# Reviewing a minibinder interface with a YceI family protein

The site on this target, a YceI family protein from Solirubrobacterales, mixes greasy side chains with charged and polar groups across strands, helices and loops. The chemical problem for a 74-residue helical minibinder is to cover nonpolar surface without burying polar groups that have no partner. All structures and binding effects here are computed rather than measured, and may be mistaken.

Target sequence: MTVTQQRLPTGTWQSDPVHSSVTFRVKHLGVSTFRAGFAEIDASYDGDSGTLTGSVPVASLDISQEDLRGHLLSAEFFDADRHPEVRFTATEVHRGDGDALVVPGELTISGVTKPVQARGRIGEPGDGMGGDRRIEIELSATIDRRDFGMDWQAELPGGKVAVANDVTLEVVLELTQPAE

Starting binder: MTILEKKIKILEERNPENYDELIDAFYELGESVKEKNFGQYLLFRHLGESVYEISDEDLDKLLEFVREYKEATQ

Folding the sequences together gives this model.
């Protein structure tokens, strides 16, 4: 029996910013999880070329503690003044058996571009209130922040580190396509 | 019931003495590193200001961490 790869929809799809999100998480103190999101996201999928792109403004980082937000926007982390957005581009979106997605692409953070493999799921397509078509895509990827020049660290007693190097990115996209 | 009132009720039903211990510990740890590593001070302060968002599982692990950290620095 051969496992068949289901096809992805054709045409142009655009993210709905109200129902789409990007978050990251990283271990803090070896035991705690720091989570934060970006308040703005713009993503699109071109089903004719197979191209998926996305971007978030770094300044949309949604952290209520202003001094910590400022530290993360500084040159020790995102360096937002010089590199105002995080970008992802992929020219292939692979749908495996069932709902599984594998998306090899390139991630740009702080002006540094690295290959990354995002993995996730695609939901069943549906119809929106205005007759537009809608599909939900969930993707995640784990990166090493040092690959992007984000190597700030504090060493704690006992040889522990304050912030892990592995960062998990989690993306939920609700993609829409106007009715023809 | 407001979102704030719901959060207060959740905190009152948990073990509030554990939250106080964590707040005190993160303040002390933050002050101890503030002049040497301002970034670490900010992270400890963030943990102290966000204790009500800590999961039950992480709460126990963080209590163990701060107790071990204090013993390691004596």
């Amino acid at each position: 029996m051969t496992v068949t790869q289901q096809r992805l929809p054709t045409g142009t799809w655009q993210s709905d910013p109200v129902h789409s999100s990007v978050t990251f998480r990283v271990k803090h103190l070896g035991v705690s999880t720091f989570r934060a999101g970006f308040a703005e996201i713009d993503a699109s999928y071109d089903g004719d070329s197979g191209t998926l792109t996305g971007s978030v403004p770094v300044a949309s980082l949604d952290i209520s503690q202003e001094d910590l937000r400022g530290h993360l926007l500084s040159a020790e982390f995102f360096d937002a003044d010089r590199h105002p957005e995080v970008r992802f581009t992929a020219t292939e979106v692979h749908r495996g058996d069932g709902d599984a997605l594998v998306v090899p692409g390139e991630l740009t953070i702080s002006g540094v571009t690295k290959p990354v493999q995002a993995r996730g799921r695609i939901g069943e397509p549906g119809d929106g209130m205005g007759g537009d078509r809608r599909i939900e895509i969930e993707l995640s990827a784990t990166i090493d922040r040092r690959d992007f020049g984000m190597d700030w660290q504090a060493e704690l007693p006992g040889g522990k580190v304050a912030v892990a190097n592995d960062v998990t990115l989690e993306v939920v996209l609700e993609l829409t396509q106007p009715a023809e | 019931m407001t979102i704030l009132e719901k959060k207060i009720k959740i905190l009152e039903e948990r073990n509030p003495e554990n939250y106080d211990e964590l707040i005190d510990a993160f303040y002390e740890l933050g002050e101890s590193v503030k002049e040497k590593n301002f970034g670490q001070y900010l992270l400890f302060r963030h943990l102290g200001e966000s204790v009500y968002e800590i999961s039950d599982e992480d709460l126990d692990k963080l209590l163990e961490f701060v107790r071990e950290y204090k013993e390691a620095t004596q």

The starting design has no reliable docked position. Each design is made from the running best and compared with it, and mutations always refer to the binder.

## Helix 2, helix 4 and the loop before helix 3

Carrying Ile23→Val, the binder is predicted to bind more weakly than the starting design. This helix 2 mutation removes a methylene group. Neither version docks convincingly, so contacts cannot explain the result, and Ile23 stays.

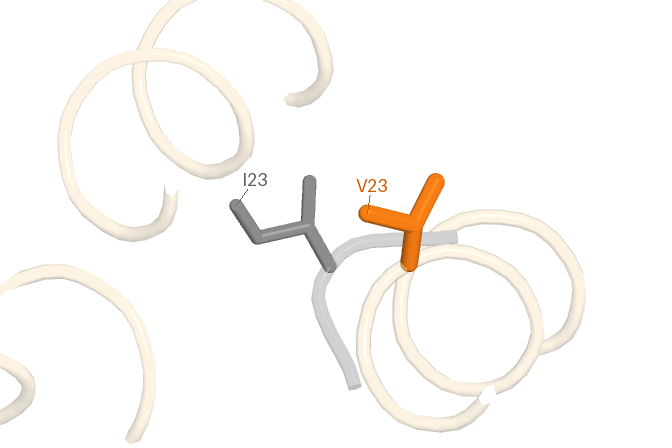
Ile23→Val, with no target residue near enough to draw; close-ups show the old side chain in gray, the new in orange and target residues in blue. The close-ups each come from a single predicted structure, whose polar contacts are dashed; a bond that most other predictions lack is treated as absent in the text.

Asp58→His makes predicted binding little different. The binder now takes up a defined position, with His58 in helix 4 resting on the target's Val31. That contact brings no clear advantage, and the mutation is not kept.

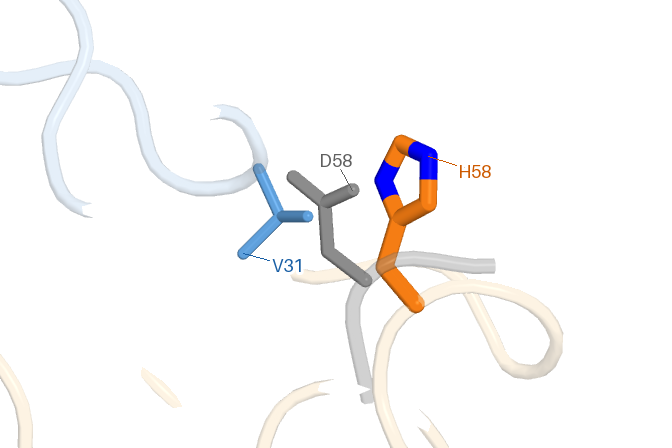
Asp58→His beside target Val31.

The thing to know about Phe65→Tyr is that it weakens the modelled interaction. It adds a hydroxyl to a ring in helix 4, but placement is uncertain before and after, so no particular contact can be blamed. Phe65 remains.

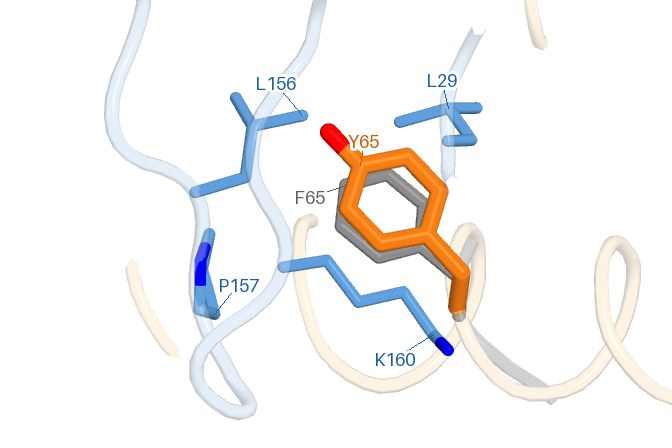
Phe65→Tyr with target Leu29, Leu156, Pro157 and Lys160.

It would seem that Asn37→Trp leaves predicted affinity lower. A large aromatic group replaces a small polar one in the loop before helix 3, and the binder still finds no settled position. The starting design remains the running best.

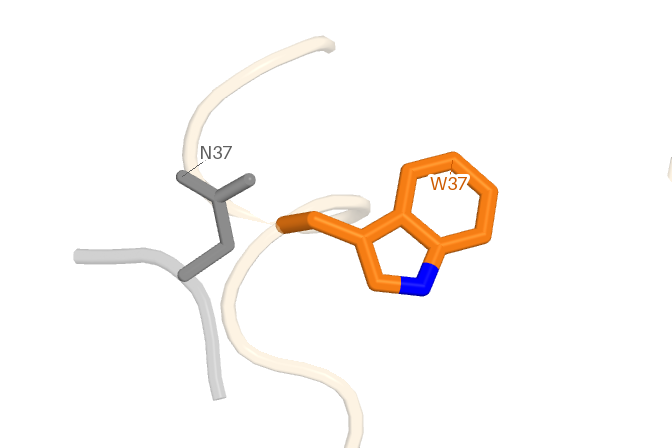
Asn37→Trp, with no target residue close enough to show.

## Helix 3 and the target's strands

The complex with the binder bearing Asp24→Glu + His46→Gln is predicted to be tighter than with the running best. The binder now docks in a defined way. Gln46, in helix 3, lies against the target's His28, Phe34 and Leu68, while Glu24, in helix 2, makes no lasting contact. Its location makes Gln46 the likelier contributor, but neither mutation is tested alone. Both are carried forward.

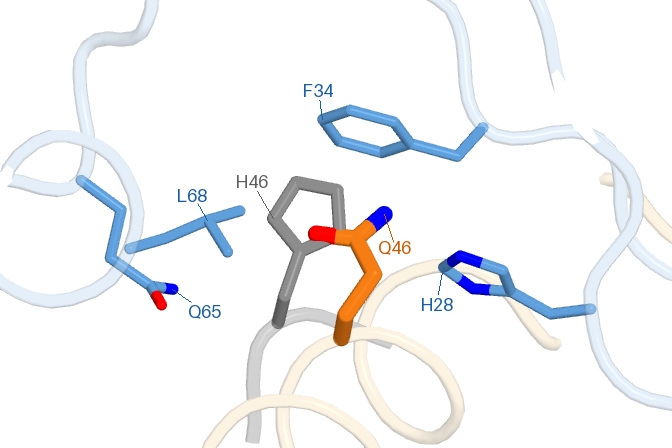
His46→Gln among target His28, Phe34, Gln65 and Leu68.

With Ser50→Asn + Asp58→Gly, the modelled hold on the target loosens sharply. In the running best, Ser50 hydrogen-bonds to the target's Ser32 and Asp58 leans on Val31. The variant has no dependable docked position. Asparagine may be too long for serine's bond, and glycine both removes a side chain and tends to destabilize helices. Either could be responsible, and both are dropped.

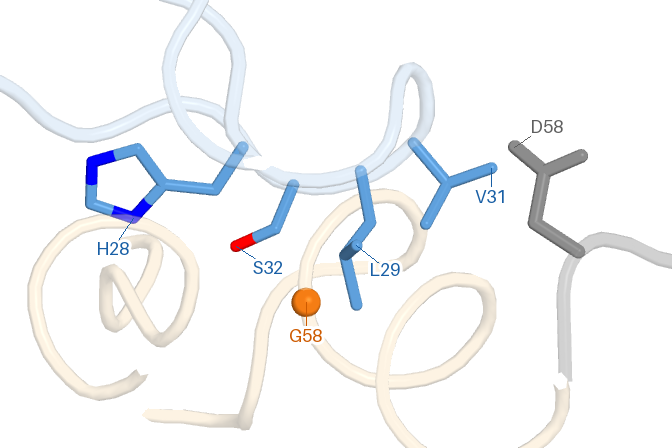
Asp58→Gly with target His28, Leu29, Val31 and Ser32.

Carrying Phe44→Glu, the binder is expected to be far weaker than the running best. Phe44 has no persistent target contact, yet the complex becomes ill-defined without it. The ring may support helix 3 within the binder's own fold, where a carboxylate would be costly. Phe44 is retained.

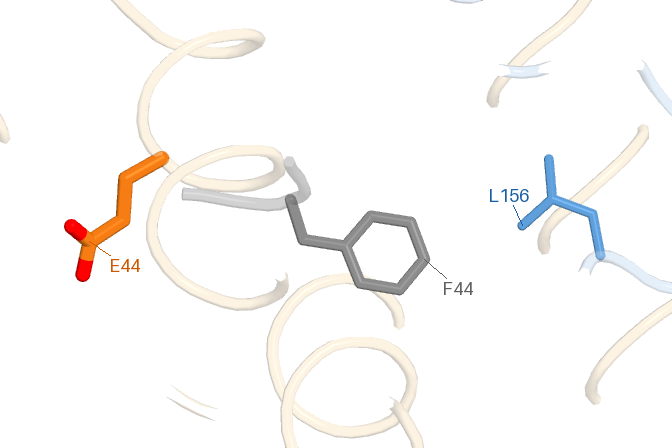
Phe44→Glu near target Leu156.

## The binder's periphery

Thr73→Ile makes predicted binding stronger. Thr73, at the end of helix 4, only grazes the target's Pro157, and Ile73 keeps no regular contact. The gains appear elsewhere: binder Phe38 settles against His71, and Gln46 forms hydrogen bonds to Ser32 and the backbone of Thr33. This suggests an indirect effect on how the binder sits. Ile73 joins the running best.

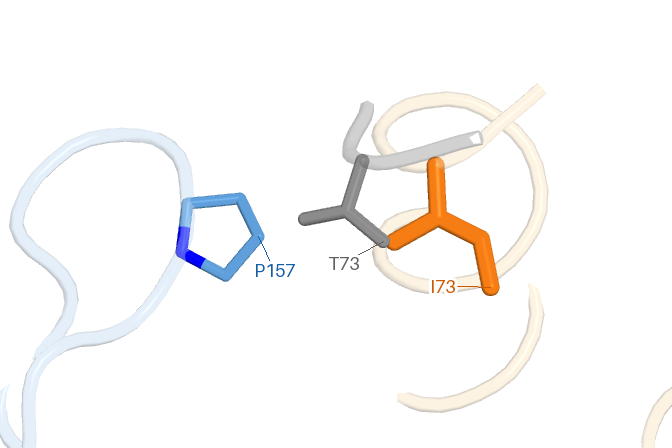
Thr73→Ile near target Pro157.

Ile23→Val, tried again on this background, greatly weakens the computed interaction. Ile23 does not steadily touch the target, but with valine the binder no longer docks reliably. The same small deletion has now been unfavorable on two backgrounds, perhaps because isoleucine fills space between the binder's helices. Ile23 again stays.

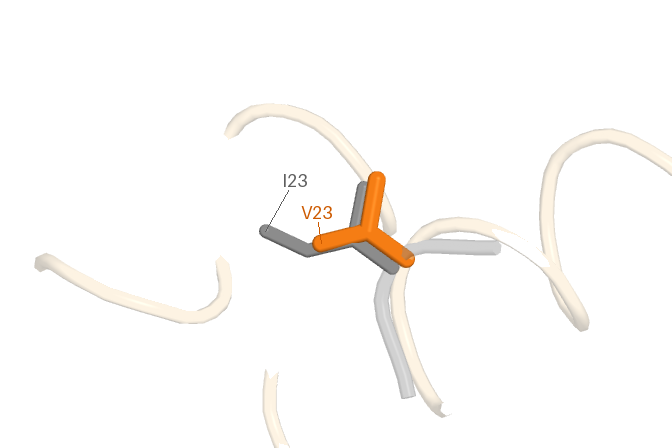
Ile23→Val, with no target residue within drawing range.

It would seem that Lys7→Ile leaves predicted affinity much higher. Neither residue at this helix 1 position makes sustained contact with the target, so the interface does not explain the gain. A nonpolar side chain might improve the binder's internal packing. The mutation is carried forward.

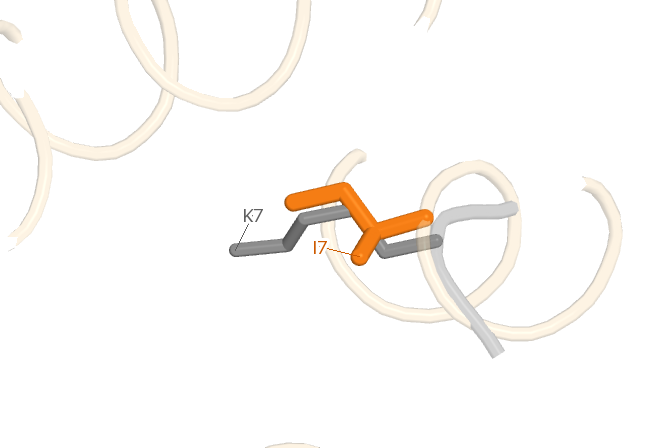
Lys7→Ile, with no target residue nearby to draw.

## The contact faces of helices 3 and 4

The modelled complex with the binder bearing Glu35→Lys + Leu42→Phe is likely looser than with the running best. Position 35, in helix 2, has no stable target contact with either charge. Leu42 sits against the target's Leu68 and His71, whereas Phe42 keeps Leu68 and trades His71 for Phe34 and Trp152. Meanwhile, binder Tyr41 loses its hydrogen bond and packing with Asp67, and Leu43 leaves Ala162. The larger ring may displace helix 3, although the charge reversal could also contribute. Neither mutation is kept.

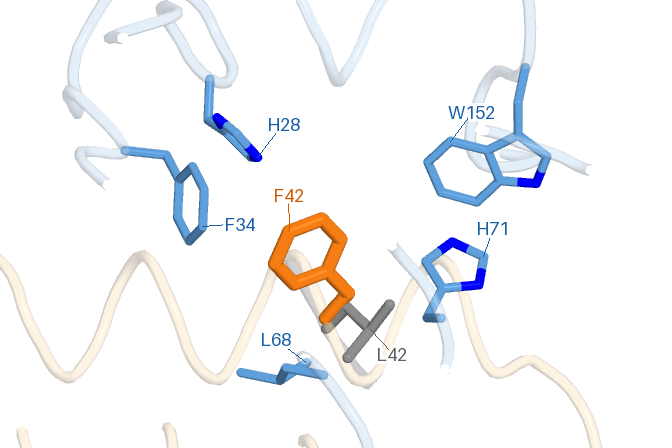
Leu42→Phe among target His28, Phe34, Leu68, His71 and Trp152.

With Gln46→Phe, the binder's predicted hold loosens greatly. Gln46 packs against the target's His28 and Phe34 while hydrogen-bonding to Ser32 and the Thr33 backbone. With phenylalanine, no trustworthy docked position remains. The ring cannot supply those bonds, and the earlier histidine designs also ranked below their glutamine successor, so this spot seems to suit a slender, flexible amide. Gln46 stays.

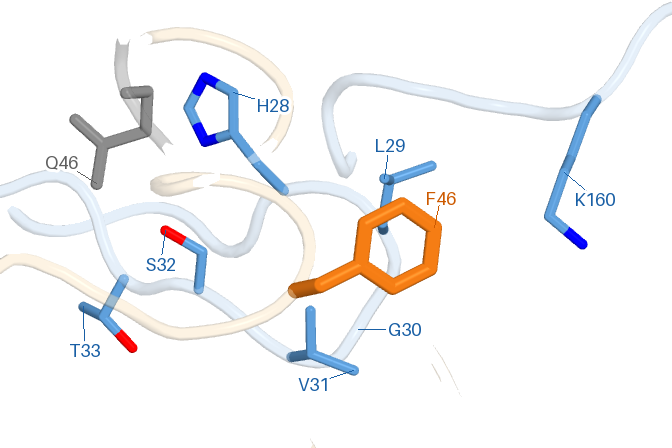
Gln46→Phe beside target His28 through Thr33 and Lys160.

Carrying Leu47→Ala, the binder is probably much weaker than the running best, by prediction. Leu47 packs against the target's Leu29, which alanine scarcely reaches. Binder Leu43 also loses Leu29, Phe38 loses His71, and Gln46 loses its bond to Ser32. New contacts, from Leu43 to Ala154, Ile54 to Ser32 and Leu62 to Val31, do not compensate. Leucine's bulk appears to seat the helix against this loop, and it is retained.

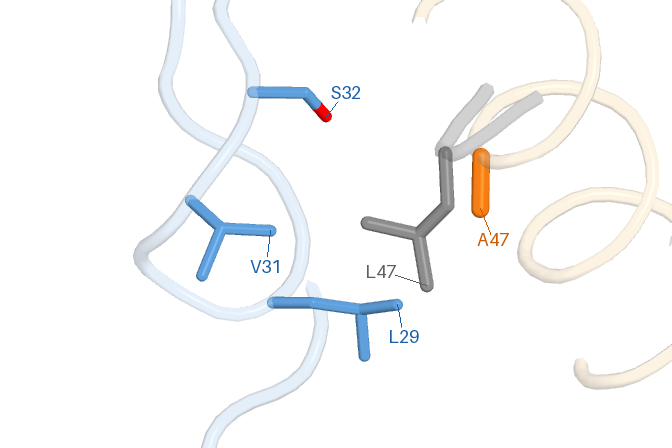
Leu47→Ala with target Leu29, Val31 and Ser32.

Arg45→Leu makes computed binding weaker. Both side chains lie against the target's Gln65, but in the variant, binder Gln46 and Ser50 lose their hydrogen bonds to Ser32, while Ile54 moves against that serine. A long, polar side chain may suit this polar neighbor better and help keep helix 3 aligned. Arg45 remains.

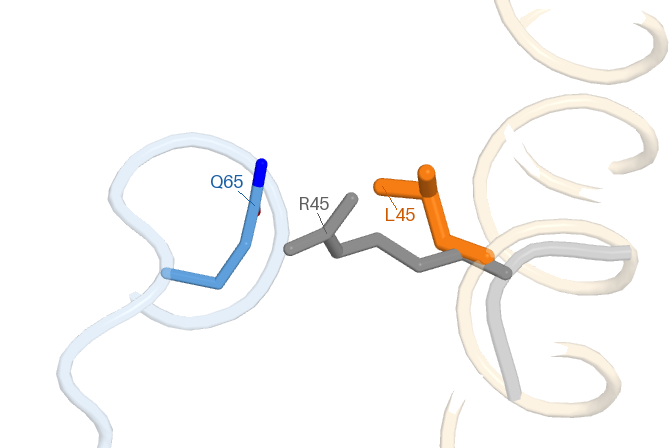
Arg45→Leu beside target Gln65.

Phe65→Trp leaves the predicted interaction about where it was. Phe65 touches the target's Leu29, Leu156 and Lys160, and tryptophan keeps the leucines but not the lysine. Elsewhere, binder Leu62 gains Val31 and Leu43 loses Ala162. There seems to be room for a larger ring, without any benefit, so the running best is unchanged.

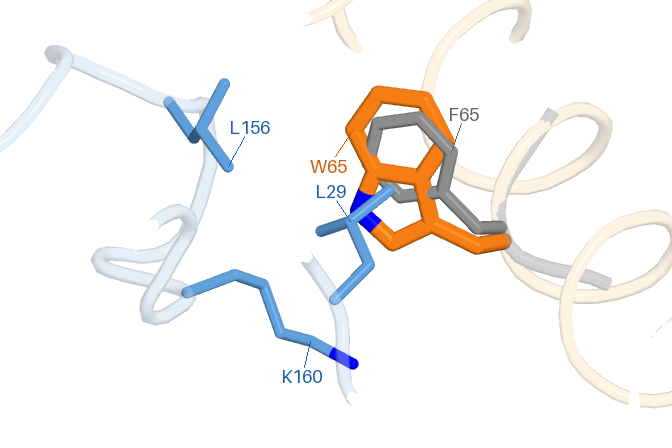
Phe65→Trp with target Leu29, Leu156 and Lys160.

## The assembled interface

The best design overall carries Lys7→Ile + Asp24→Glu + His46→Gln + Thr73→Ile. It is predicted to bind far better than the starting design, through a confidently modelled interface.

Final binder: MTILEKIIKILEERNPENYDELIEAFYELGESVKEKNFGQYLLFRQLGESVYEISDEDLDKLLEFVREYKEAIQ

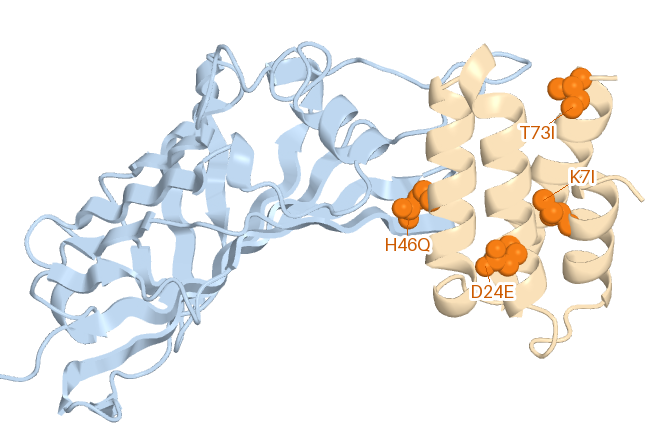
The final complex, with the target in pale blue, the binder in pale orange and side chains that differ from the start as orange spheres.

## What the target asks of a binder

The predictions favor an interface centered on binder helix 3, with polar groups facing the target's strand. Gln46 provides an amide for Ser32 and the Thr33 backbone, and Ser50 a small hydroxyl for Ser32. Around them, the models favor aliphatic packing: Leu47 on the target's Leu29, Leu43 on His28, Leu29, Leu156 and Ala162, and Leu42 on Leu68 and His71. Arginine is preferred over leucine at position 45. On helix 4, Phe65 covers Leu29 and Leu156, with tryptophan an equal alternative.

Other modelled contacts are never mutated directly, so their importance is less certain. Binder Lys34 and Glu53 form salt bridges with the target's Asp67 and Arg35, respectively. Tyr41 hydrogen-bonds to Gln65 and Asp67, and Gln40 to the Glu155 backbone. Phe38 rests on Asp67 and His71, Ile54 and Lys61 on Val31, and Tyr69 and Ala72 on Pro157.

The predictions also favor keeping Ile7, Ile23, Phe44 and Ile73, although none steadily touches the target. They disfavor phenylalanine at 46, smaller side chains at 23 or 47, a carboxylate at 44 and, on the starting background, Tyr65 or Trp37. Ser50→Asn + Asp58→Gly and Glu35→Lys + Leu42→Phe are disfavored as pairs, with their individual effects unresolved.